Client: The target is the large ribosomal subunit protein bL12 C-terminal domain-containing protein, from bacteria.

Target sequence: MIKIDLSVREAVDLAIYCPAEMREKIVAALESAIDGKEQYHVTITGGMTMNNRISCIKAVRQHTGWGLKEAKDWTDGMVGHWDVYGVWQKGYVNQISVRLKTTEAAENLLRDLKNAGCEGYLS

Starting nanobody: QWQLVESGGGLVQAGGSLRLSCTASGFTLKRDFDGWYRQTAGNEREWVALIEYGGGMIYADSVKGRFTISRDNAKNTVYLQMNSLKPEDTAVYYCTAFEDDPEDLADYLYWGQGTPVTVSS

A model of the two together, with the target as the first chain:
Amino acid sequence: MIKIDLSVREAVDLAIYCPAEMREKIVAALESAIDGKEQYHVTITGGMTMNNRISCIKAVRQHTGWGLKEAKDWTDGMVGHWDVYGVWQKGYVNQISVRLKTTEAAENLLRDLKNAGCEGYLS
Amino acid sequence: QWQLVESGGGLVQAGGSLRLSCTASGFTLKRDFDGWYRQTAGNEREWVALIEYGGGMIYADSVKGRFTISRDNAKNTVYLQMNSLKPEDTAVYYCTAFEDDPEDLADYLYWGQGTPVTVSS
């Protein structure tokens, strides 16, 4: 197996001008390489606070379709929780992640959470 | 049709008290979030107090011991009792309400128009 790095332009030219008997193999390899780069996860690493909690919950519900309890519980993994004594404690996790159905939904959720003040990345 | 109306703001001298009310009509307040936020000109909104599902009450450190949030479900109203007021408490106070409709998958996060509070020295 030989690996070749191609620009997008070079990949298009290869698919157009390759011999017909090779075209199906080349197109399949290009499609496989593209699918391997799809990012479906949003990971939040900070900036989720009581000040933006409601905006974050709304954004999560909008892009995941989750119910309010699920969106709240996910967000509160970082914002805070009630301890066994009934006292509110700041969140106990360093990051929280969610998988979206599409890369577009993941991109949109991350944008909305960053606009609310969060820090994070796609993965 | 719903409306979310804050009331009870005004001018008060430092050390005084005010009680803010937030009444929702056209829907029942959800127990998950009943909260108060405040905002001064040129600054982002600041969280003040929250009642969570099950009745737990959380306060920002700057108001702990001075402010009390409460809810009267029969009147569809959330209150913020503000005692020992300081000039830095001067802000427009907003309440929130949350309507969760699991069959619609939409949720409605509502903000009132705000009630101004001015604390003079």

Consultant: All structures and binding effects here are predictions, not measurements, and may be mistaken.

Client: What does L105Q do in the first round?

Consultant: It leaves predicted binding about the same, so the starting design remains the running best. Binder L105, in CDR3, only grazes target R61 and G65, and glutamine makes no lasting contact, so there is probably little to lose.

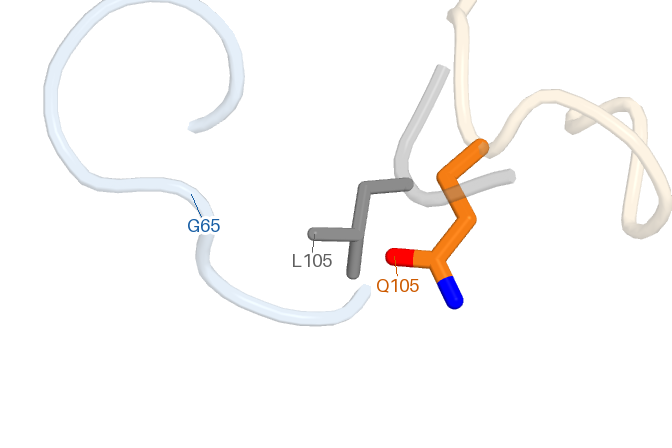
L105Q near target G65, with the old side chain gray, the new one orange and the target blue. Here and below, any dashes link polar atoms that lie close in one sampled model; the text follows the consensus of the predictions, so the two can differ.

Client: What about E52I/G56V/D100W/A106T?

Consultant: The set is predicted to weaken binding and is dropped. It removes two binder acids: E52 in CDR2, which pairs with target R53 and K72, and D100 in CDR3, which pairs with target R61. Losing those salt bridges may matter, but the variant has no reliable pose, and no single substitution can be blamed.

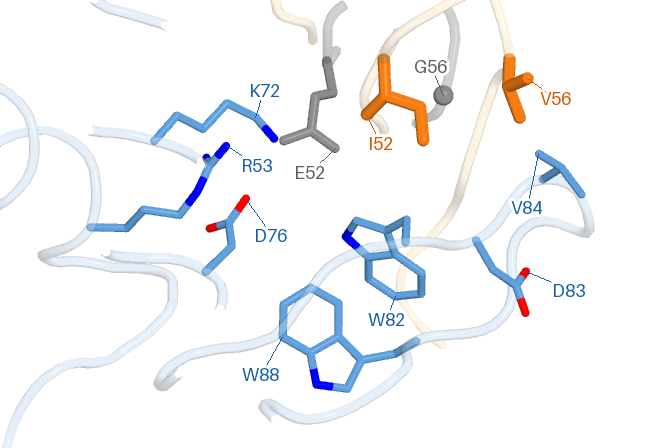
E52I and G56V, with target residues including R53, K72, D76 and W82.

Client: And F33E, in CDR1?

Consultant: A large predicted gain makes this the running best. Phenylalanine rests against target R53, I57, L68 and K72. Glutamate instead forms salt bridges with R53 and K72 and a hydrogen bond to target W82, apparently outweighing the nearby negative charge of target D76. The pose shifts, and binder E52 gives up its own bridges to that basic pair.

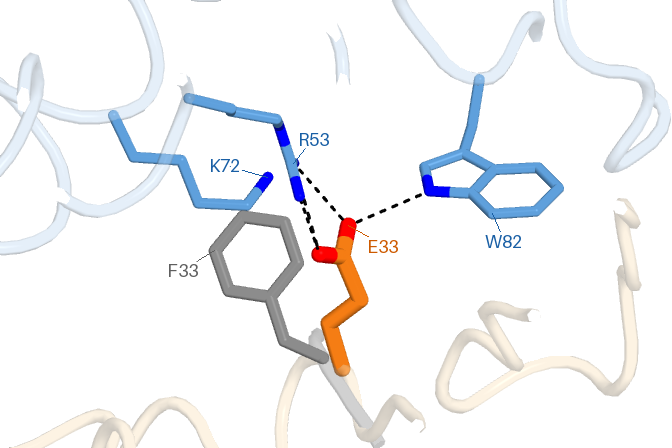
F33E with target R53, K72 and W82, the old binder overlaid on the new pose.

Client: With E33 in place, how does I58N fare?

Consultant: It is predicted to weaken binding greatly. Binder I58, in CDR2, lies against two target strand tryptophans, W82 and W88. Asparagine keeps only W88 here, and binder E33 loses its hydrogen bond to W82.

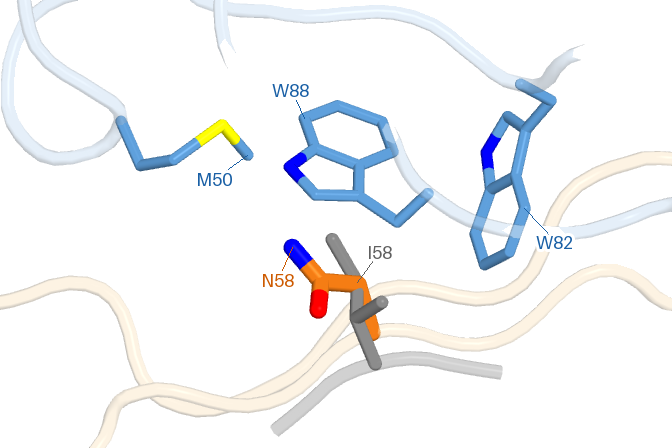
I58N beside target M50, W82 and W88.

Client: What happens with L50A?

Consultant: Predicted binding hardly changes, and leucine stays. Shortening this CDR2 side chain gives up packing against target M50 and leaves a glancing touch on target W82, which suggests that the leucine's contact is dispensable.

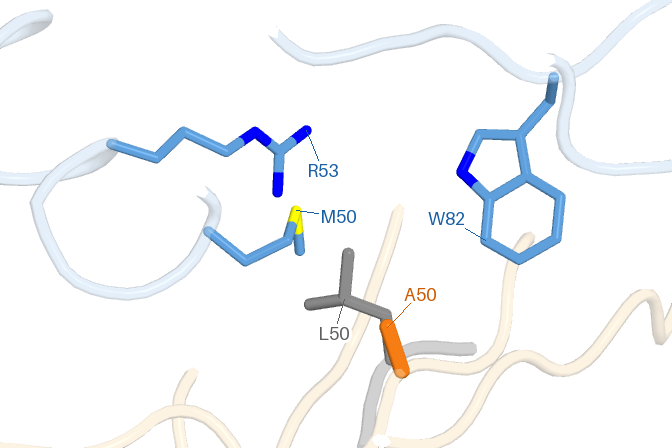
L50A beside target M50, R53 and W82.

Client: And I58R?

Consultant: That is a large predicted loss. Arginine still reaches target W82 and W88, but the hydrogen bond from binder E33 to W82 disappears again. Touching both rings seems insufficient if that bond is disturbed.

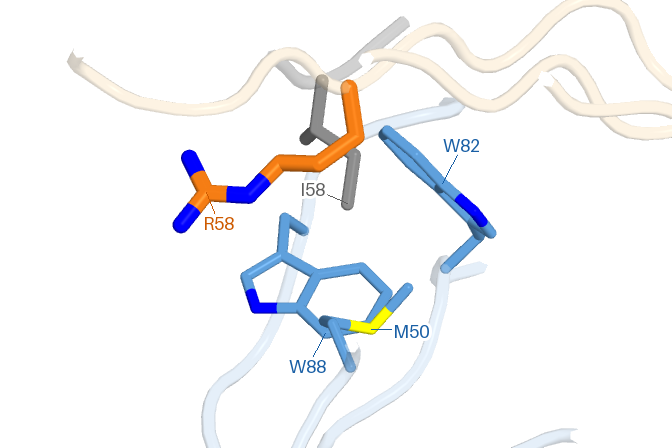
I58R with target M50, W82 and W88.

Client: How about I58P?

Consultant: It is predicted to destabilize the complex, so isoleucine stays. Proline holds on to target W82 but loses target W88, and the same hydrogen bond from binder E33 is missing.

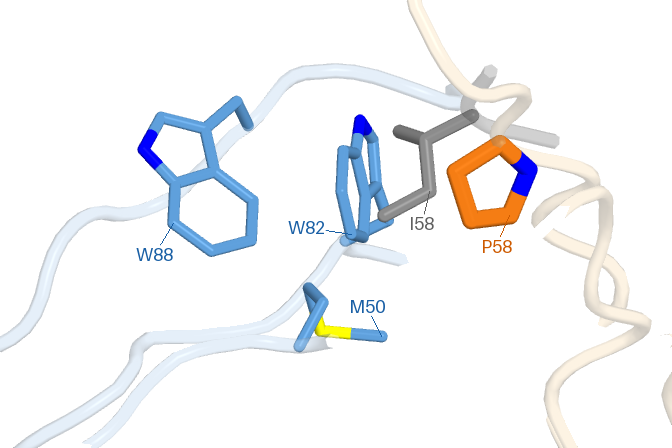
I58P near target M50, W82 and W88.

Client: What does L50F do?

Consultant: It makes no appreciable difference to predicted binding and is not kept. The ring retains target M50 and adds target R53 and W82, so extra contact need not mean a better design.

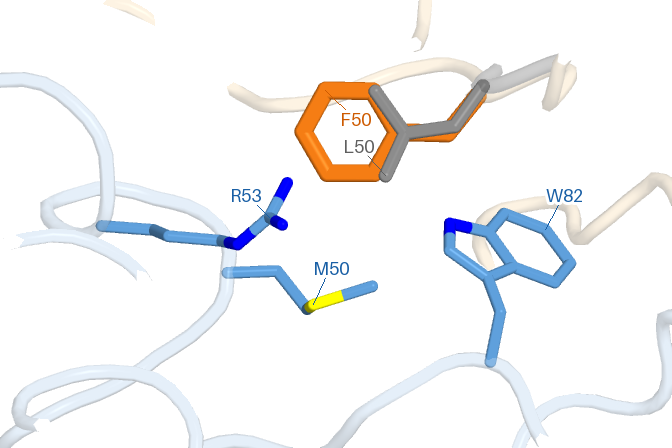
L50F with target M50, R53 and W82.

Client: What comes of E33R/E52G/F98Y/Y110W?

Consultant: Together they are predicted to destabilize the complex greatly. Binder R33 pairs with target D76 but sits beside the positive target R53. In CDR3, tyrosine loses the packing that F98 has against target I57, L68 and K72. Binder G52 only skims target W82, and binder W110 makes no stable contact. The charge reversal is a plausible cause, though this round does not isolate it.

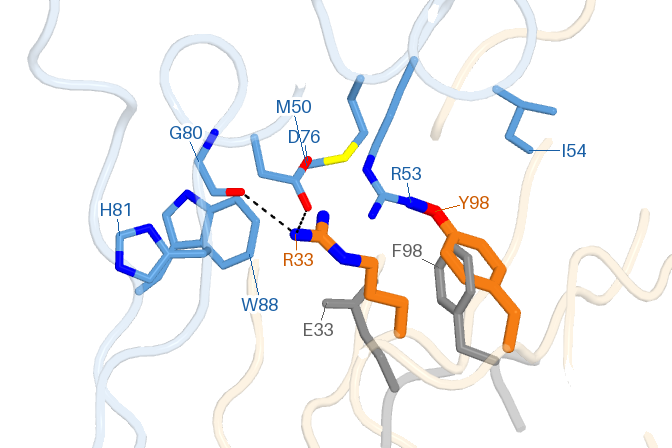
E33R and F98Y with target residues including R53, I54, D76 and W88, the old binder overlaid on the new pose.

Client: And E33M?

Consultant: The predicted loss is large. Methionine lies against target R53 but cannot form salt bridges. Binder E52 picks up a hydrogen bond to target W82, apparently too little to compensate.

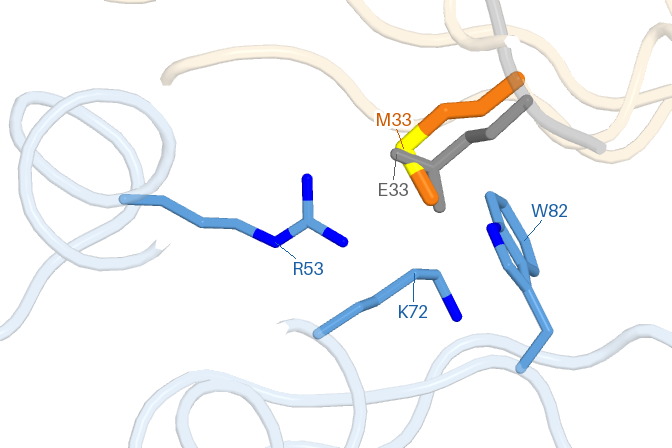
E33M beside target R53, K72 and W82.

Client: How does E33D/G56Y/E99R/P102L compare?

Consultant: It is predicted to weaken binding sharply. Aspartate keeps the bridges to target R53 and K72 but lacks the hydrogen bond to target W82, perhaps because it is shorter. Binder Y56 adds packing against target W82 and G86, while binder R99 and L102 make little or no contact. With several changes at once, aspartate's share is uncertain.

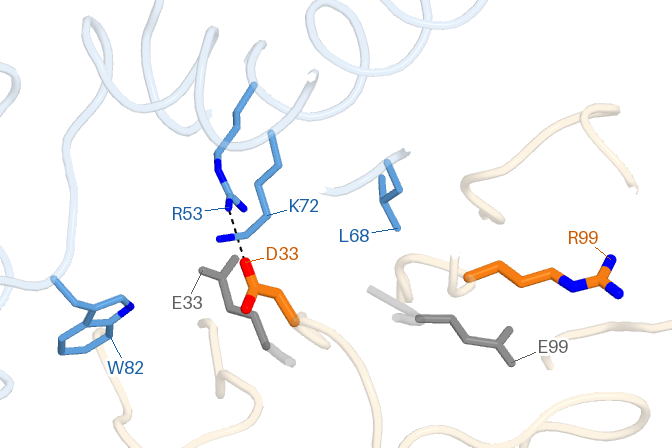
E33D and E99R with target R53, L68, K72 and W82.

Client: What about E33Q?

Consultant: This is a predicted loss. Glutamine has nearly the shape of glutamate, yet holds no lasting contact with the target. That points to the negative charge as what anchors this position.

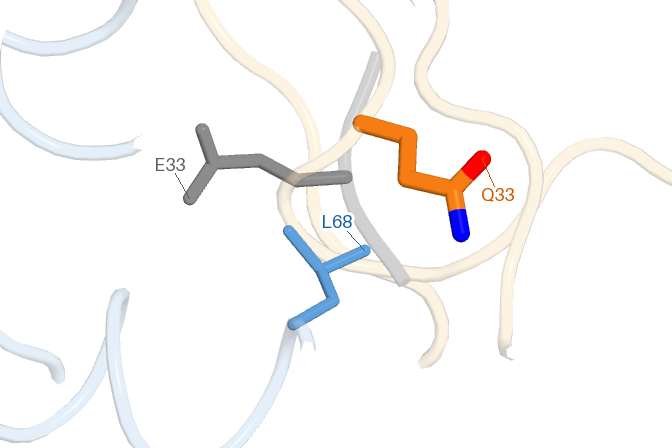
E33Q with target L68, the old binder overlaid on the new pose.

Client: And E33R alone?

Consultant: It is predicted to destabilize the complex severely, so glutamate stays. The variant cannot be placed reliably, leaving its contacts unknown. Repulsion is a reasonable inference, since a positive side chain replaces the partner of target R53 and K72.

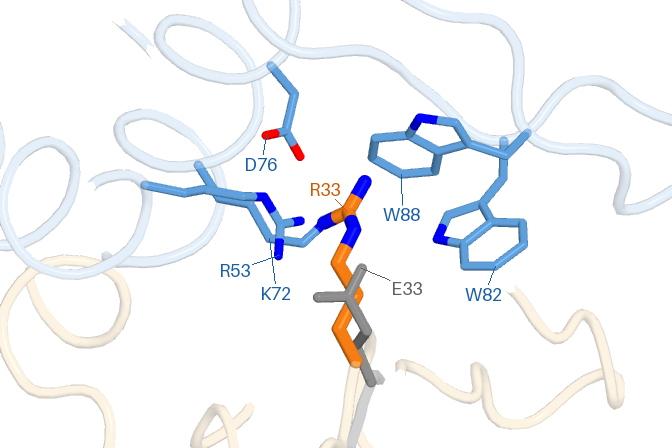
E33R overlaid on the earlier pose, with target R53, K72, D76, W82 and W88.

Client: What does E52N do?

Consultant: It is predicted to strengthen binding and joins F33E in the running best. Both side chains lie against target W82, and binder E52 no longer has its original salt bridges. Removing a spare acid may ease the crowding of negative charge, and binder E33 also ceases to sit close to target D76.

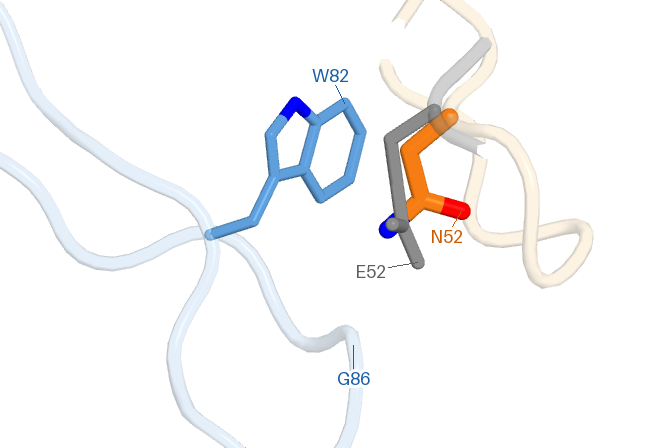
E52N beside target W82 and G86.

Client: From there, how does E33R/L50F/D107N/Y110F fare?

Consultant: It brings a large predicted loss. Binder R33 pairs with target D76 but faces the like charges of target R53 and K72. Binder F50 loses the leucine's contacts with target W82 and W88, and binder N107 loses the salt bridge to target R61. Binder position 110 stays out of contact. Several of these changes could contribute.

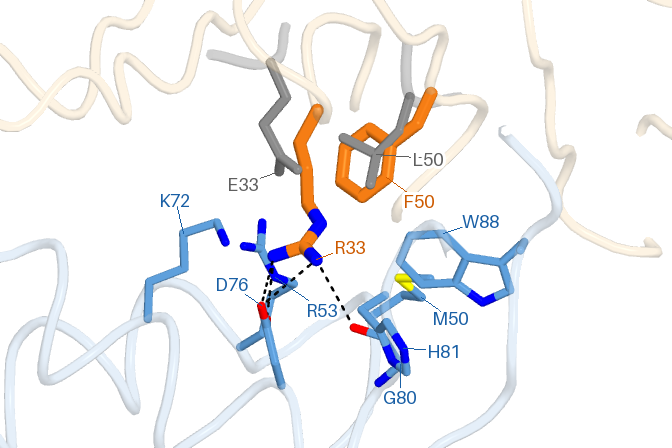
E33R and L50F with target residues including M50, R53, K72 and D76.

Client: And F98L?

Consultant: Predicted binding is essentially unchanged, so the running best stands. Phenylalanine reaches target I54, I57, L68 and K72, whereas leucine keeps only I54. The ring's wider reach appears unnecessary.

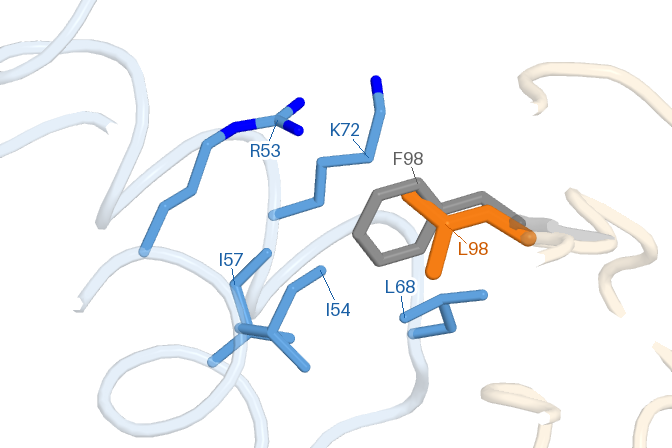
F98L with target R53, I54, I57, L68 and K72.

Client: What about I58N/F98L/Y108G/L109I?

Consultant: The combination is predicted to stabilize the complex and is carried forward. In CDR3, I109 settles against target K58 and L68, where L109 has no stable contact in the preceding design. Binder G108 brushes target L68, and binder L98 keeps target I54. Glycine may let the loop adjust, but no substitution can take the credit alone. Unlike in the earlier I58N round, binder N58 touches both target tryptophans and binder E33 keeps its hydrogen bond, so the effect of I58N seems to depend on its surroundings.

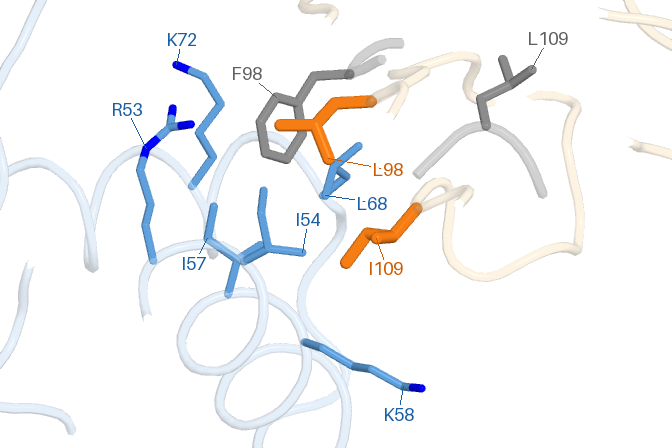
F98L and L109I with target residues including I54, K58 and L68.

Client: Which design is best overall?

Consultant: The one carrying F33E/E52N/I58N/F98L/Y108G/L109I, a large predicted gain over the start, with a confidently modelled interface.

Final sequence: QWQLVESGGGLVQAGGSLRLSCTASGFTLKRDEDGWYRQTAGNEREWVALINYGGGMNYADSVKGRFTISRDNAKNTVYLQMNSLKPEDTAVYYCTALEDDPEDLADGIYWGQGTPVTVSS

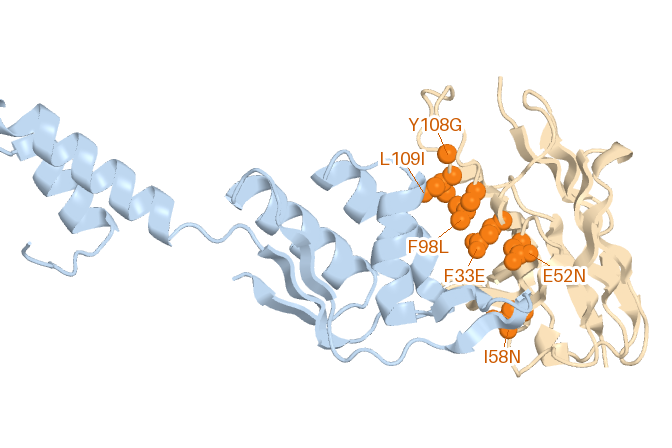
The whole final complex, with the target pale blue, the binder pale orange and side chains that differ from the start as orange spheres.

Client: So what does this target want from a binder?

Consultant: Above all, the predictions favor glutamate at binder position 33, bridging target R53 and K72 and hydrogen bonding to target W82. With that in place, they prefer neutral asparagine to a second acid at binder position 52.

Binder position 58 does best when it covers target W82 and W88 and leaves that hydrogen bond intact. Isoleucine does so, and asparagine does in the final combination. Binder positions 50 and 98 are more forgiving, accepting the different sizes of hydrophobic side chain tried. The favored CDR3 has G108 beside a hydrophobic I109 that meets target K58 and L68, though this evidence comes only as a package.

In the binder framework, Y37 and W47 hydrogen bond to target M50 and N51, and W111 rests against target I54, but no round tests their importance.

The predictions argue against a neutral or positive residue at binder position 33, against arginine, proline or a lone change to asparagine at 58, and against assuming that more contact is better.